Fitting a minibinder to a YHS domain protein

A lysine on a loop of the target, a YHS domain protein from Cytophagales, sat in the midst of the binding site, near a neighbouring loop rich in aromatic rings. Facing it was a minibinder of 94 residues, which met the target mostly through its strands. Every structure and outcome described here was computed, and nothing was measured.

Target sequence: MKKILICLWLAGVTSSFAQTDLVRQKEYNLKKGIALEGYDPVSYFNGKPLEGESEFSTTYHGVTYRFATAENKKKFLSSPDQFEPAYGGWCAYAMGETGEKVKIDPETFKIIGGRLYLFYNFWGNNTLTDWNKNEPKLKDKGDRNWKKFVPGL

Starting binder sequence: MKYKKIELPEDPEELRKILKEKLKGSEEVHVQVGKGVLIIDRDDDLYRAQTWGKIFASFGLSQPEMVPFEEAFELILKAVEKFPDPKVFYREKK

Co-folded model of the target and the binder:
């Protein structure tokens, strides 16, 4: 009886962790499992987005990040939640405005409250400009909309 | 890697041919209509299709969907044929 109950509890816990990784893999903006189109999430906080290198990578709860340097990888590993993009790396303006997932320009970004936000910006349609016109309302809506995709996270 | 614009021919058969050829050779294709956009990006043997903007609401893509090549091509063609003044941009493979 006790041994069977222990196995059932461990199986349940393992299944819950696997579901968390699967939800993140489903909902985040990933290409071949890689976030931020391969840009280094730490580099944004150093003031300039940099492309990551394949030799400096890690997978955090089902999402793979690449880094420009071993130092940036080490910084990420010490505090991963600090460096992850808002809204799974989807366009913050679209998430705020309509709750839709839209790809981003990895070089169009804003740090808000210590978090990385990213934006669609192509051929004269720079959604960071539109975001700045009503950031408090759009962020509030974006936070509520993103929660619909990842309610248990 | 730079995005290039497709010059859209008036002839429907030439249009279908160039859009299909460019999709086959591209990592990404964007169809911009005003502030609305259809985005098709390649992921191995499938394409991730997504839209944004009210003008694309009839496409029924409430979130990104993985579709085969022929469906991705038909979405691009539909966007170009249905709306006025579409602009098509692409980014080549590697």
């Amino acid at each position: 009886m006790k041994k069977i109950l222990i196995c059932l509890w461990l199986a349940g816990v393992t299944s819950s962790f696997a579901q968390t990784d699967l939800v993140r893999q489903k909902e985040y903006n990933l290409k071949k499992g890689i976030a931020l189109e391969g840009y280094d999430p730490v580099s944004y906080f150093n003031g300039k987005p940099l492309e990551g290198e394949s030799e400096f990578s890690t997978t955090y709860h089902g999402v793979t990040y690449r880094f420009a340097t071993a130092e940036n990888k080490k910084k990420f590993l010490s505090s991963p939640d600090q460096f992850e993009p808002a809204y799974g790396g989807w366009c913050a303006y679209a998430m705020g405005e309509t709750g839709e997932k839209v790809k981003i320009d990895p070089e169009t970004f804003k740090i808000i409250g210590g978090r990385l936000y990213l934006f669609y910006n192509f051929w004269g349609n720079n959604t960071l400009t539109d975001w700045n016109k009503n950031e408090p309302k759009l962020k509030d809506k974006g936070d509520r909309n993103w929660k619909k995709f990842v309610p248990g996270l | 890697m730079k995005y290039k614009k497709i010059e859209l021919p008036e002839d429907p058969e030439e249009l279908r041919k160039i859009l299909k050829e460019k999709l086959k050779g591209s990592e990404e294709v964007h169809v911009q209509v005003g502030k609305g956009v259809l985005i098709i990006d390649r992921d191995d043997d499938l394409y991730r299709a997504q839209t944004w903007g009210k003008i694309f609401a009839s496409f029924g893509l409430s979130q990104p969907e993985m579709v085969p090549f022929e469906e991705a091509f038909e979405l691009i063609l539909k966007a170009v044929e249905k709306f006025p003044d579409p602009k098509v941009f692409y980014r080549e493979k590697k």

That lysine was the target's Lys103, and the nearby rings were its Tyr120, Phe122 and Trp123. Elsewhere, the binder's Trp52 lay against a patch including the target's Tyr93, Ala94 and Val102, while the binder's Arg48 and Pro64 both touched the target's Trp90. In each round, a script made one edit to the baseline, meaning the best binder so far.

Round one put Glu28Arg on the binder's first strand, and predicted affinity fell far below the baseline. The glutamate had rested against the target's Lys103 and formed a salt bridge with it, despite lying near the target's acidic Glu37. With arginine, the complex could not be modelled with confidence, so its contacts were unknown. Turning an attraction to the lysine into a repulsion was a plausible cause. The edit was dropped.

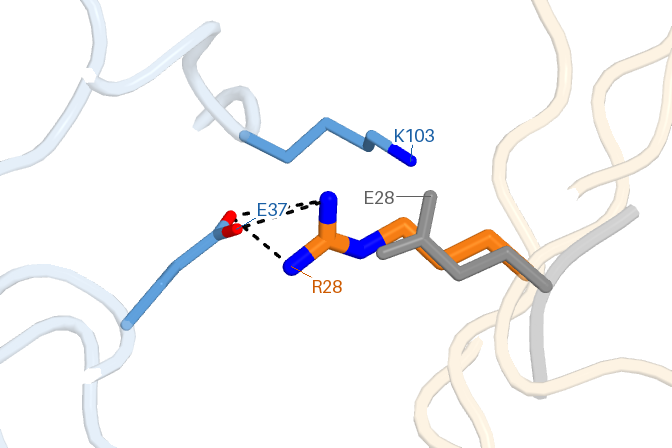
Glu28Arg beside the target's Glu37 and Lys103, with the old side chain in gray, the new one in orange and target residues in blue. In every panel, a dashed line is a polar contact in that particular model; the description keeps to bonds found in a majority of the models.

In round two, His30Tyr, on the same strand, improved predicted engagement with the target. Both side chains lay against the target's Lys103, Phe122 and Trp123, but the larger tyrosine probably covered them more fully. Aromatic faces pair well with other rings and with a lysine's long carbon chain. The binder's Asp41 also gained contact and a salt bridge with Lys103, though its Arg48 now sat near that positive charge. Tyr30 became part of the baseline.

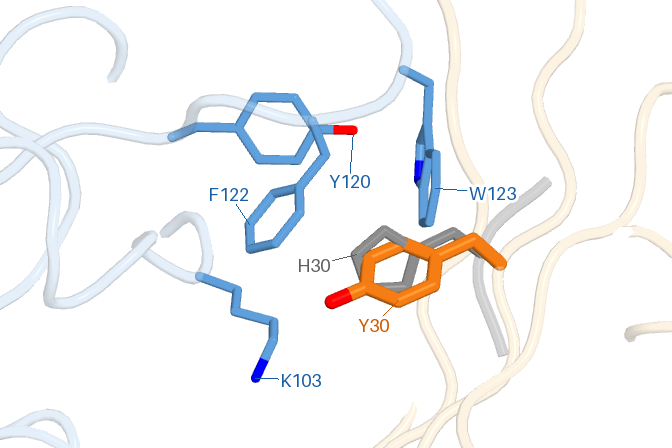
His30Tyr with the target's Lys103, Tyr120, Phe122 and Trp123.

Asp43Ile, on the second strand, made no real difference to predicted binding in round three. Either side chain leaned on the target's Lys31. Around it, contacts were traded: the binder's Asp41 gained a salt bridge to that lysine, while its Glu27 lost one and its Arg42 lost a backbone hydrogen bond. Position 43 apparently did not need its charge, but the baseline kept the aspartate.

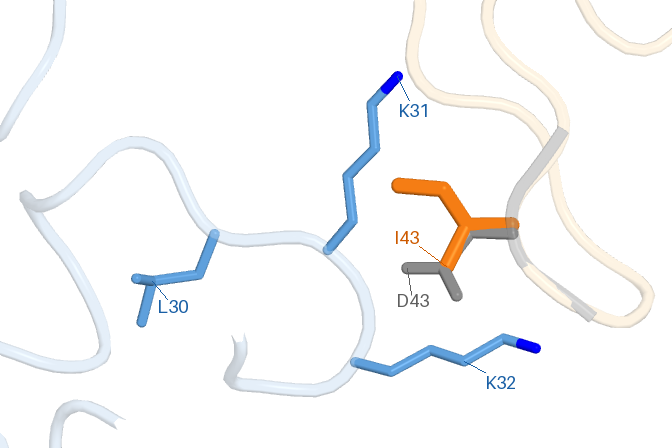
Asp43Ile with the target's Leu30, Lys31 and Lys32.

Round four brought Pro64Glu to a binder loop, and modelled affinity dropped sharply. Proline had nestled against the target's Trp90 and Lys101, whereas glutamate reached only the tryptophan and formed no salt bridge with the lysine. The binder also lost Tyr30's contact with the target's Phe122 and Asp41's hold on its Lys103. Proline offers a nonpolar ring and restrains the backbone, and either property may have mattered. It stayed.

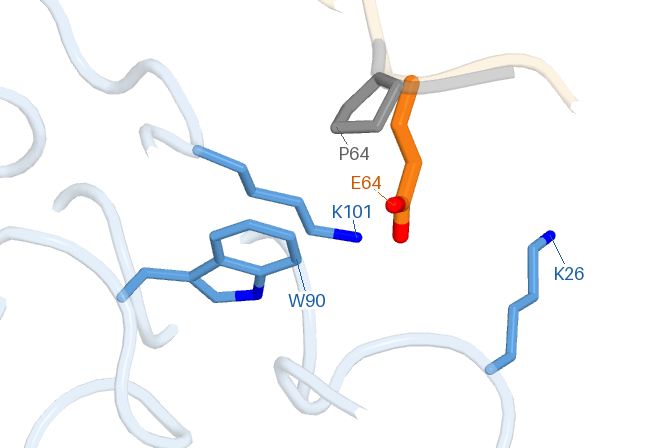
Pro64Glu with the target's Lys26, Trp90 and Lys101.

The effect of Tyr30Ile in round five was a large reduction in predicted engagement. Where tyrosine had met three target side chains, isoleucine only grazed Lys103 and Trp123 and missed Phe122. The binder's Ile39 also came away from the target's Tyr120, and new polar contacts elsewhere did not compensate. Being hydrophobic was evidently not enough, perhaps because a short, branched chain could not span the space as a flat ring did. Tyrosine was retained.

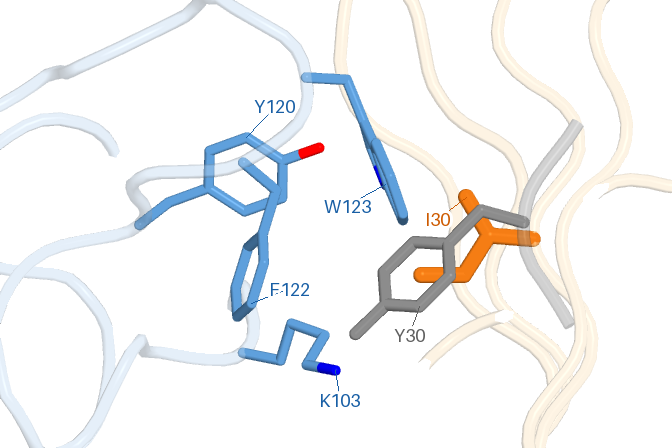
Tyr30Ile with the target's Lys103, Tyr120, Phe122 and Trp123.

Glu28Asp, in round six, left predicted binding about as strong as before. The shorter acid preserved the salt bridge to the target's Lys103 and no longer sat close to its Glu37, though that relief brought no clear benefit. Set beside the arginine result, this suggested that charge counted for more than length at position 28. The baseline continued with glutamate.

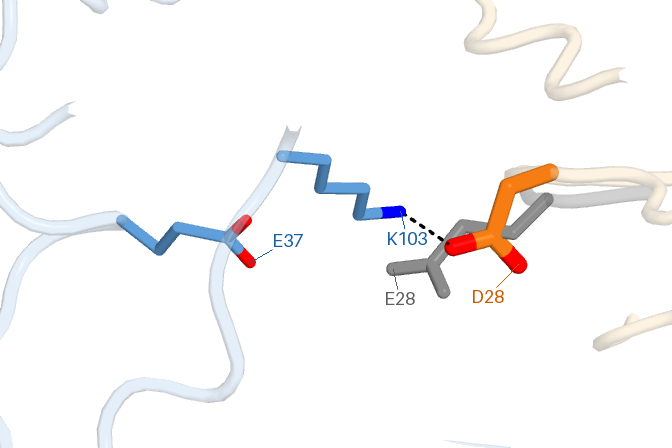
Glu28Asp with the target's Glu37 and Lys103.

With Arg48Val on the third strand in round seven, computed affinity decreased steeply. Arginine had hydrogen-bonded to the target's Asn29 and lain against its Trp90, a favourable partner for a flat, positively charged group. Valine made no lasting contact with the target. Removing the charge near the target's Lys103 might have seemed helpful, but the lost reach probably cost far more. The edit was discarded.

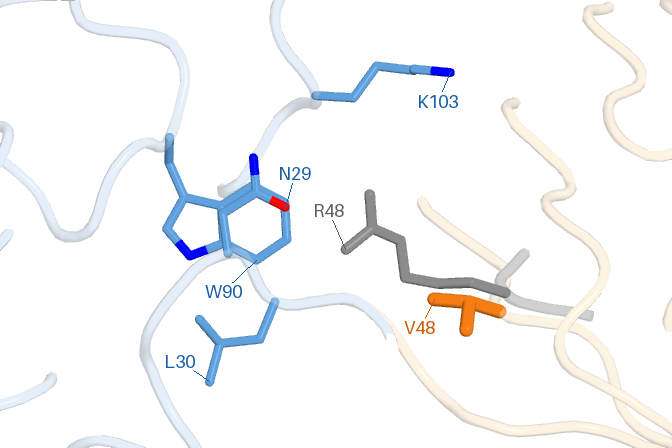
Arg48Val with the target's Asn29, Leu30, Trp90 and Lys103.

Round eight tried Asp41Glu on the second strand, and expected engagement rose above the baseline. The contacts did not readily explain it. Glutamate still lay against the target's Lys103, but it lacked aspartate's salt bridge and came near the like charge of the target's Glu37. The extra methylene may have fitted the lysine's chain better, and the binder's Arg48 was no longer close to that lysine's charge. Glu41 joined Tyr30 in the baseline.

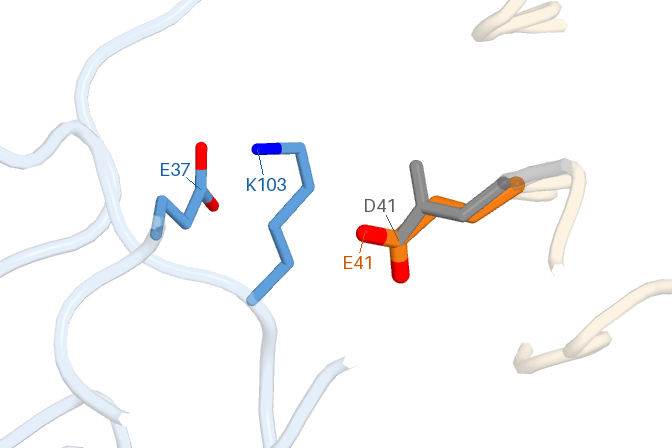
Asp41Glu with the target's Glu37 and Lys103.

Tyr30His, which restored the starting residue in round nine, made predicted binding weaker. Histidine touched the same three target side chains as tyrosine and even added hydrogen bonds to Tyr120 and Trp123. However, the binder's Gln32 lost its bond to the backbone of Trp123, and its Trp52 exchanged contact with the target's Tyr120 and Thr127 for polar bonds. As in round two, ring size seemed to matter, and extra hydrogen bonds did not replace it. Tyr30 remained.

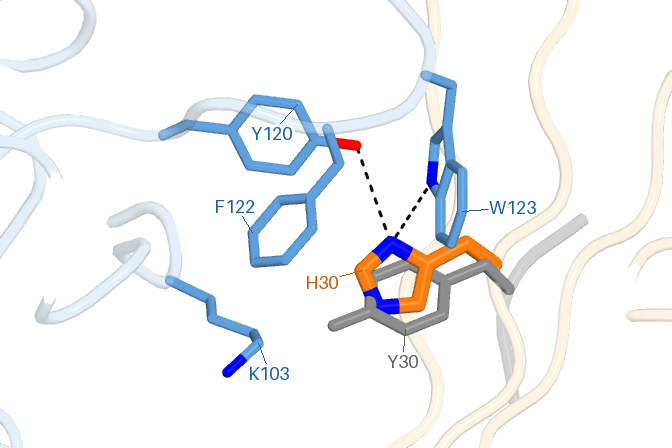
Tyr30His with the target's Lys103, Tyr120, Phe122 and Trp123.

Round ten made the edit Ile39Val on the second strand, and predicted affinity ended up far below the baseline. Isoleucine had spanned the target's Lys103 and Tyr120. Valine, just one carbon smaller, held on to the lysine but fell short of the tyrosine. No other contacts changed, which pointed to a snug hydrophobic fit at this spot. The baseline kept isoleucine.

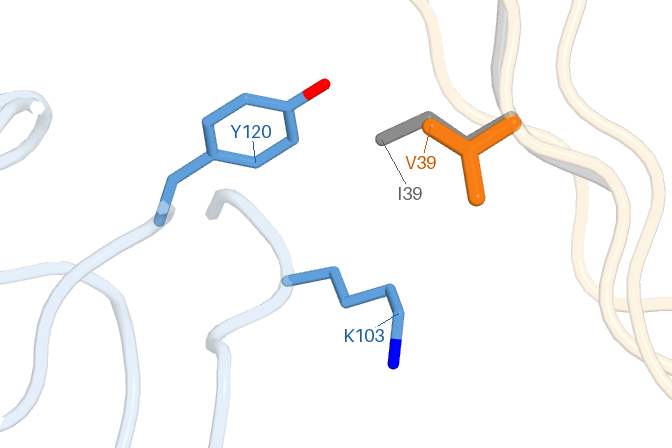
Ile39Val with the target's Lys103 and Tyr120.

In round eleven, Arg48Tyr greatly reduced modelled engagement. Tyrosine could in principle both stack and hydrogen-bond, yet it reproduced neither of arginine's contacts, with the target's Asn29 and Trp90, and merely brushed its Leu30. With valine also faring badly, the position appeared to call for arginine's flexible length and charged tip, which bulk alone could not supply. Arg48 stayed in place.

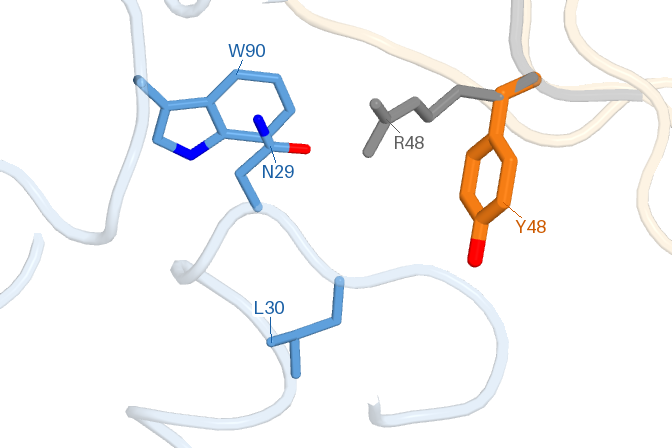
Arg48Tyr with the target's Asn29, Leu30 and Trp90.

Tyr30Glu made predicted binding much weaker in round twelve. The glutamate found polar partners, with a salt bridge to the target's Lys103 and hydrogen bonds to its Tyr120 and Trp123. But it gave up all of tyrosine's packing, and the binder's Glu41 slipped off Lys103. Stripping water from a charged group is costly, and the new bonds probably could not repay both that and the missing ring. The edit was not kept.

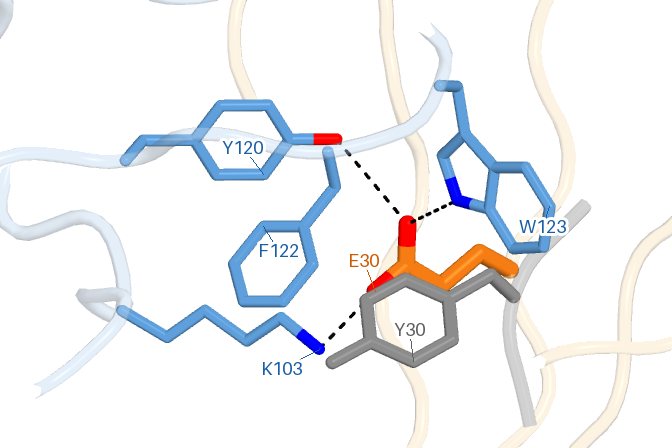
Tyr30Glu with the target's Lys103, Tyr120, Phe122 and Trp123.

Round thirteen introduced Tyr30Trp, and computed affinity roughly matched the baseline. Tryptophan maintained the contacts with the target's Lys103, Phe122 and Trp123 and extended to its Tyr120. Meanwhile, the binder's Val37 lost touch with Tyr120 and its Gln32 lost the bond to the backbone of Trp123. The bigger ring seemed to gain about as much as it took from its neighbours, and tyrosine was carried forward.

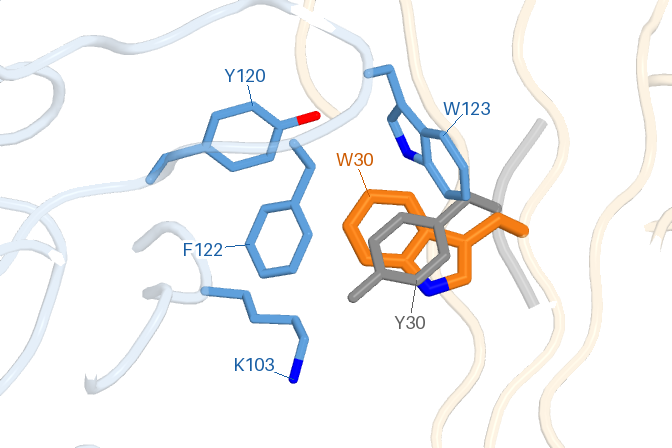
Tyr30Trp with the target's Lys103, Tyr120, Phe122 and Trp123.

The effect of Pro64Ala in round fourteen was a steep decline in expected engagement. Alanine kept no dependable contact with the target, leaving both Trp90 and Lys101 without the proline they had rested on. A new hydrogen bond from the binder's Gln50 to the backbone of Lys101 did not make up for it. Since alanine is uncharged, the earlier trouble with glutamate was probably more than a matter of charge. Proline was retained.

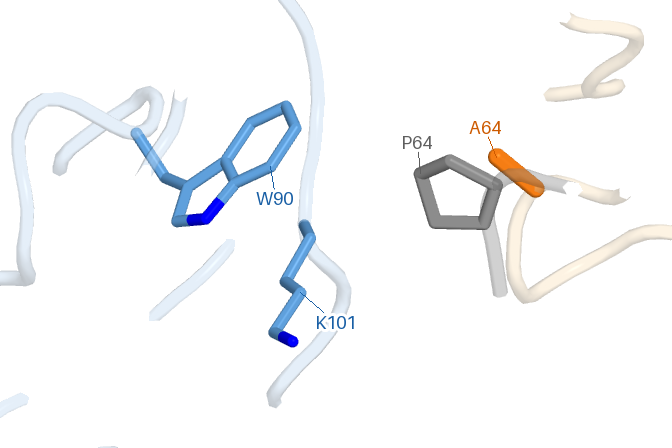
Pro64Ala with the target's Trp90 and Lys101.

Pro64Glu, tried in round fifteen on the baseline that now carried Glu41, made predicted binding far weaker. This time the glutamate hardly reached the target's Trp90 and again missed its Lys101. The binder's Arg48 also let go of the target's Asn29 and Trp90, and its Gln50 lost a bond to the backbone of Lys103. That spread suggested proline helped seat the neighbouring strand as well. The baseline was unchanged.

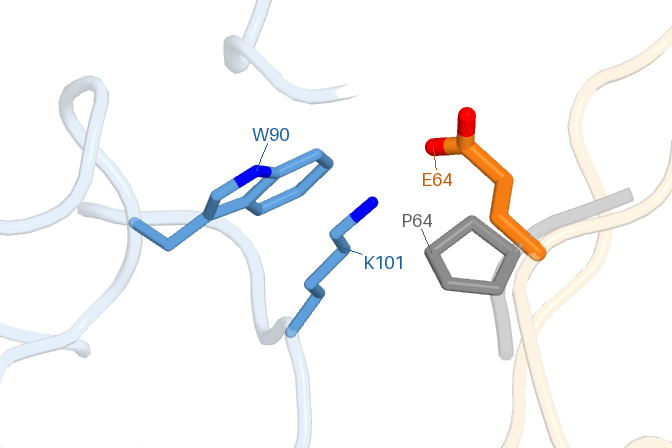
Pro64Glu with the target's Trp90 and Lys101.

With Glu41Leu in round sixteen, predicted affinity stayed about level with the baseline. Leucine lay against the target's Lys103 as glutamate had, without placing a negative charge near its Glu37. The binder's Gln50 shifted its hydrogen bond from the target backbone at Lys103 to that at Lys101. The tie supported the idea that position 41 contributed through contact with the lysine's chain and needed no charge. Glu41 stayed.

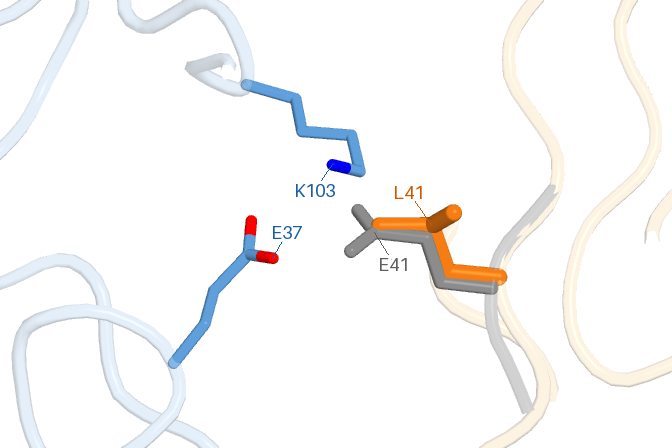
Glu41Leu with the target's Glu37 and Lys103.

In round seventeen, the loop edit Gln63Gly left modelled engagement comparable to the baseline. Glutamine had touched the target's Phe149, while glycine, with no side chain, made no persistent contact. That interaction appeared to be worth little, in contrast to those of the binder's proline next door. The baseline kept glutamine.

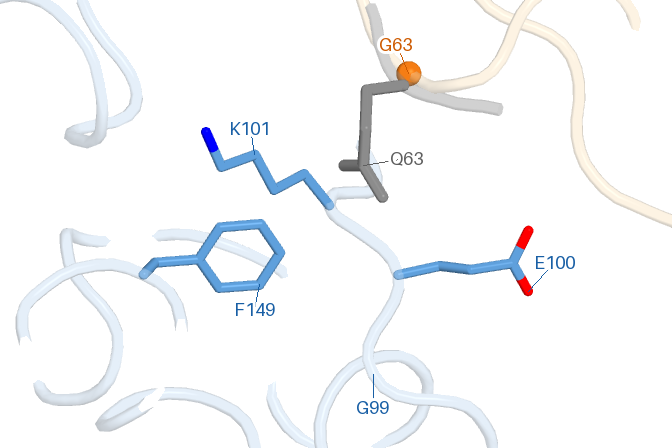
Gln63Gly with the target's Gly99, Glu100, Lys101 and Phe149.

Tyr30Arg, in round eighteen, made predicted binding much weaker. Arginine still lay against the target's Phe122 and Trp123, but tyrosine's snug contact with Lys103 gave way to two positive charges side by side. The binder's Arg91 also ended up near that lysine, and its Gln32 lost hold of Trp123. Repulsion probably compounded the loss of the aromatic ring, and the edit was dropped.

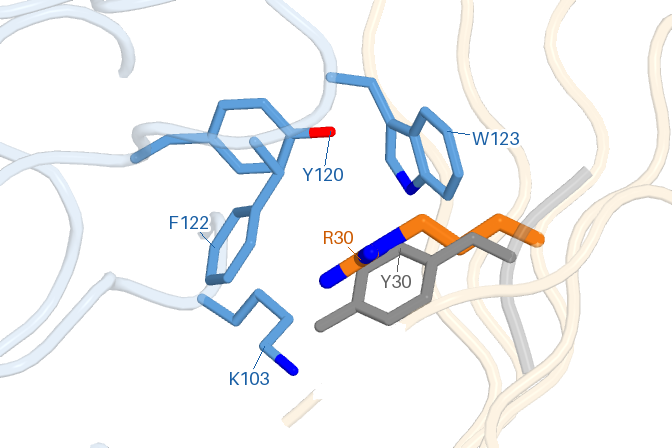
Tyr30Arg with the target's Lys103, Tyr120, Phe122 and Trp123.

The best design overall carried His30Tyr and Asp41Glu. It was predicted to bind better than the starting design, and its interface was modelled with confidence.

Final binder sequence: MKYKKIELPEDPEELRKILKEKLKGSEEVYVQVGKGVLIIERDDDLYRAQTWGKIFASFGLSQPEMVPFEEAFELILKAVEKFPDPKVFYREKK

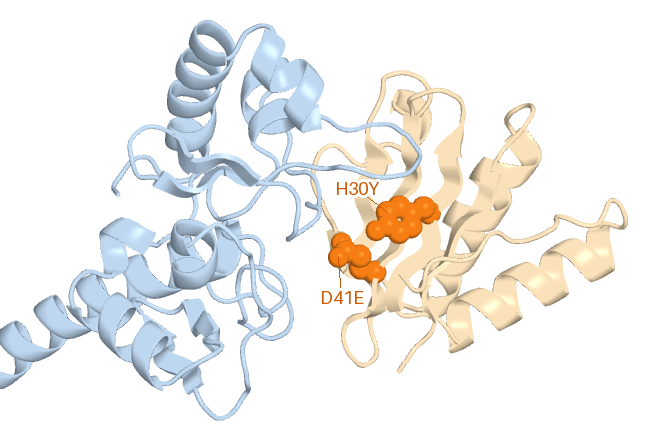
The whole final complex, with the target in pale blue, the binder in pale orange and the side chains that differ from the start as orange spheres.

For this target, the predictions favoured a binder that fitted closely around Lys103 and the aromatic loop beside it. Binder position 30 did best with a large aromatic ring, tyrosine or tryptophan, against the target's Lys103, Phe122 and Trp123. Position 39 needed isoleucine's reach to the target's Tyr120. At position 28 either acid could pair with Lys103, and at position 41 glutamate edged out aspartate, with leucine doing about as well as glutamate. At the target's Trp90, the predictions favoured the binder's Pro64 together with Arg48, which also bonded to the target's Asn29. Binder positions 43 and 63 each tolerated the one edit tried, while Trp52 made broad contact but was never tested.

The predictions argued against a positive charge at binder positions 28 or 30, a shorter side chain at 39, and every replacement tried for Arg48 or Pro64. Above all, they disfavoured giving up the large ring at position 30, even in exchange for extra hydrogen bonds or a salt bridge.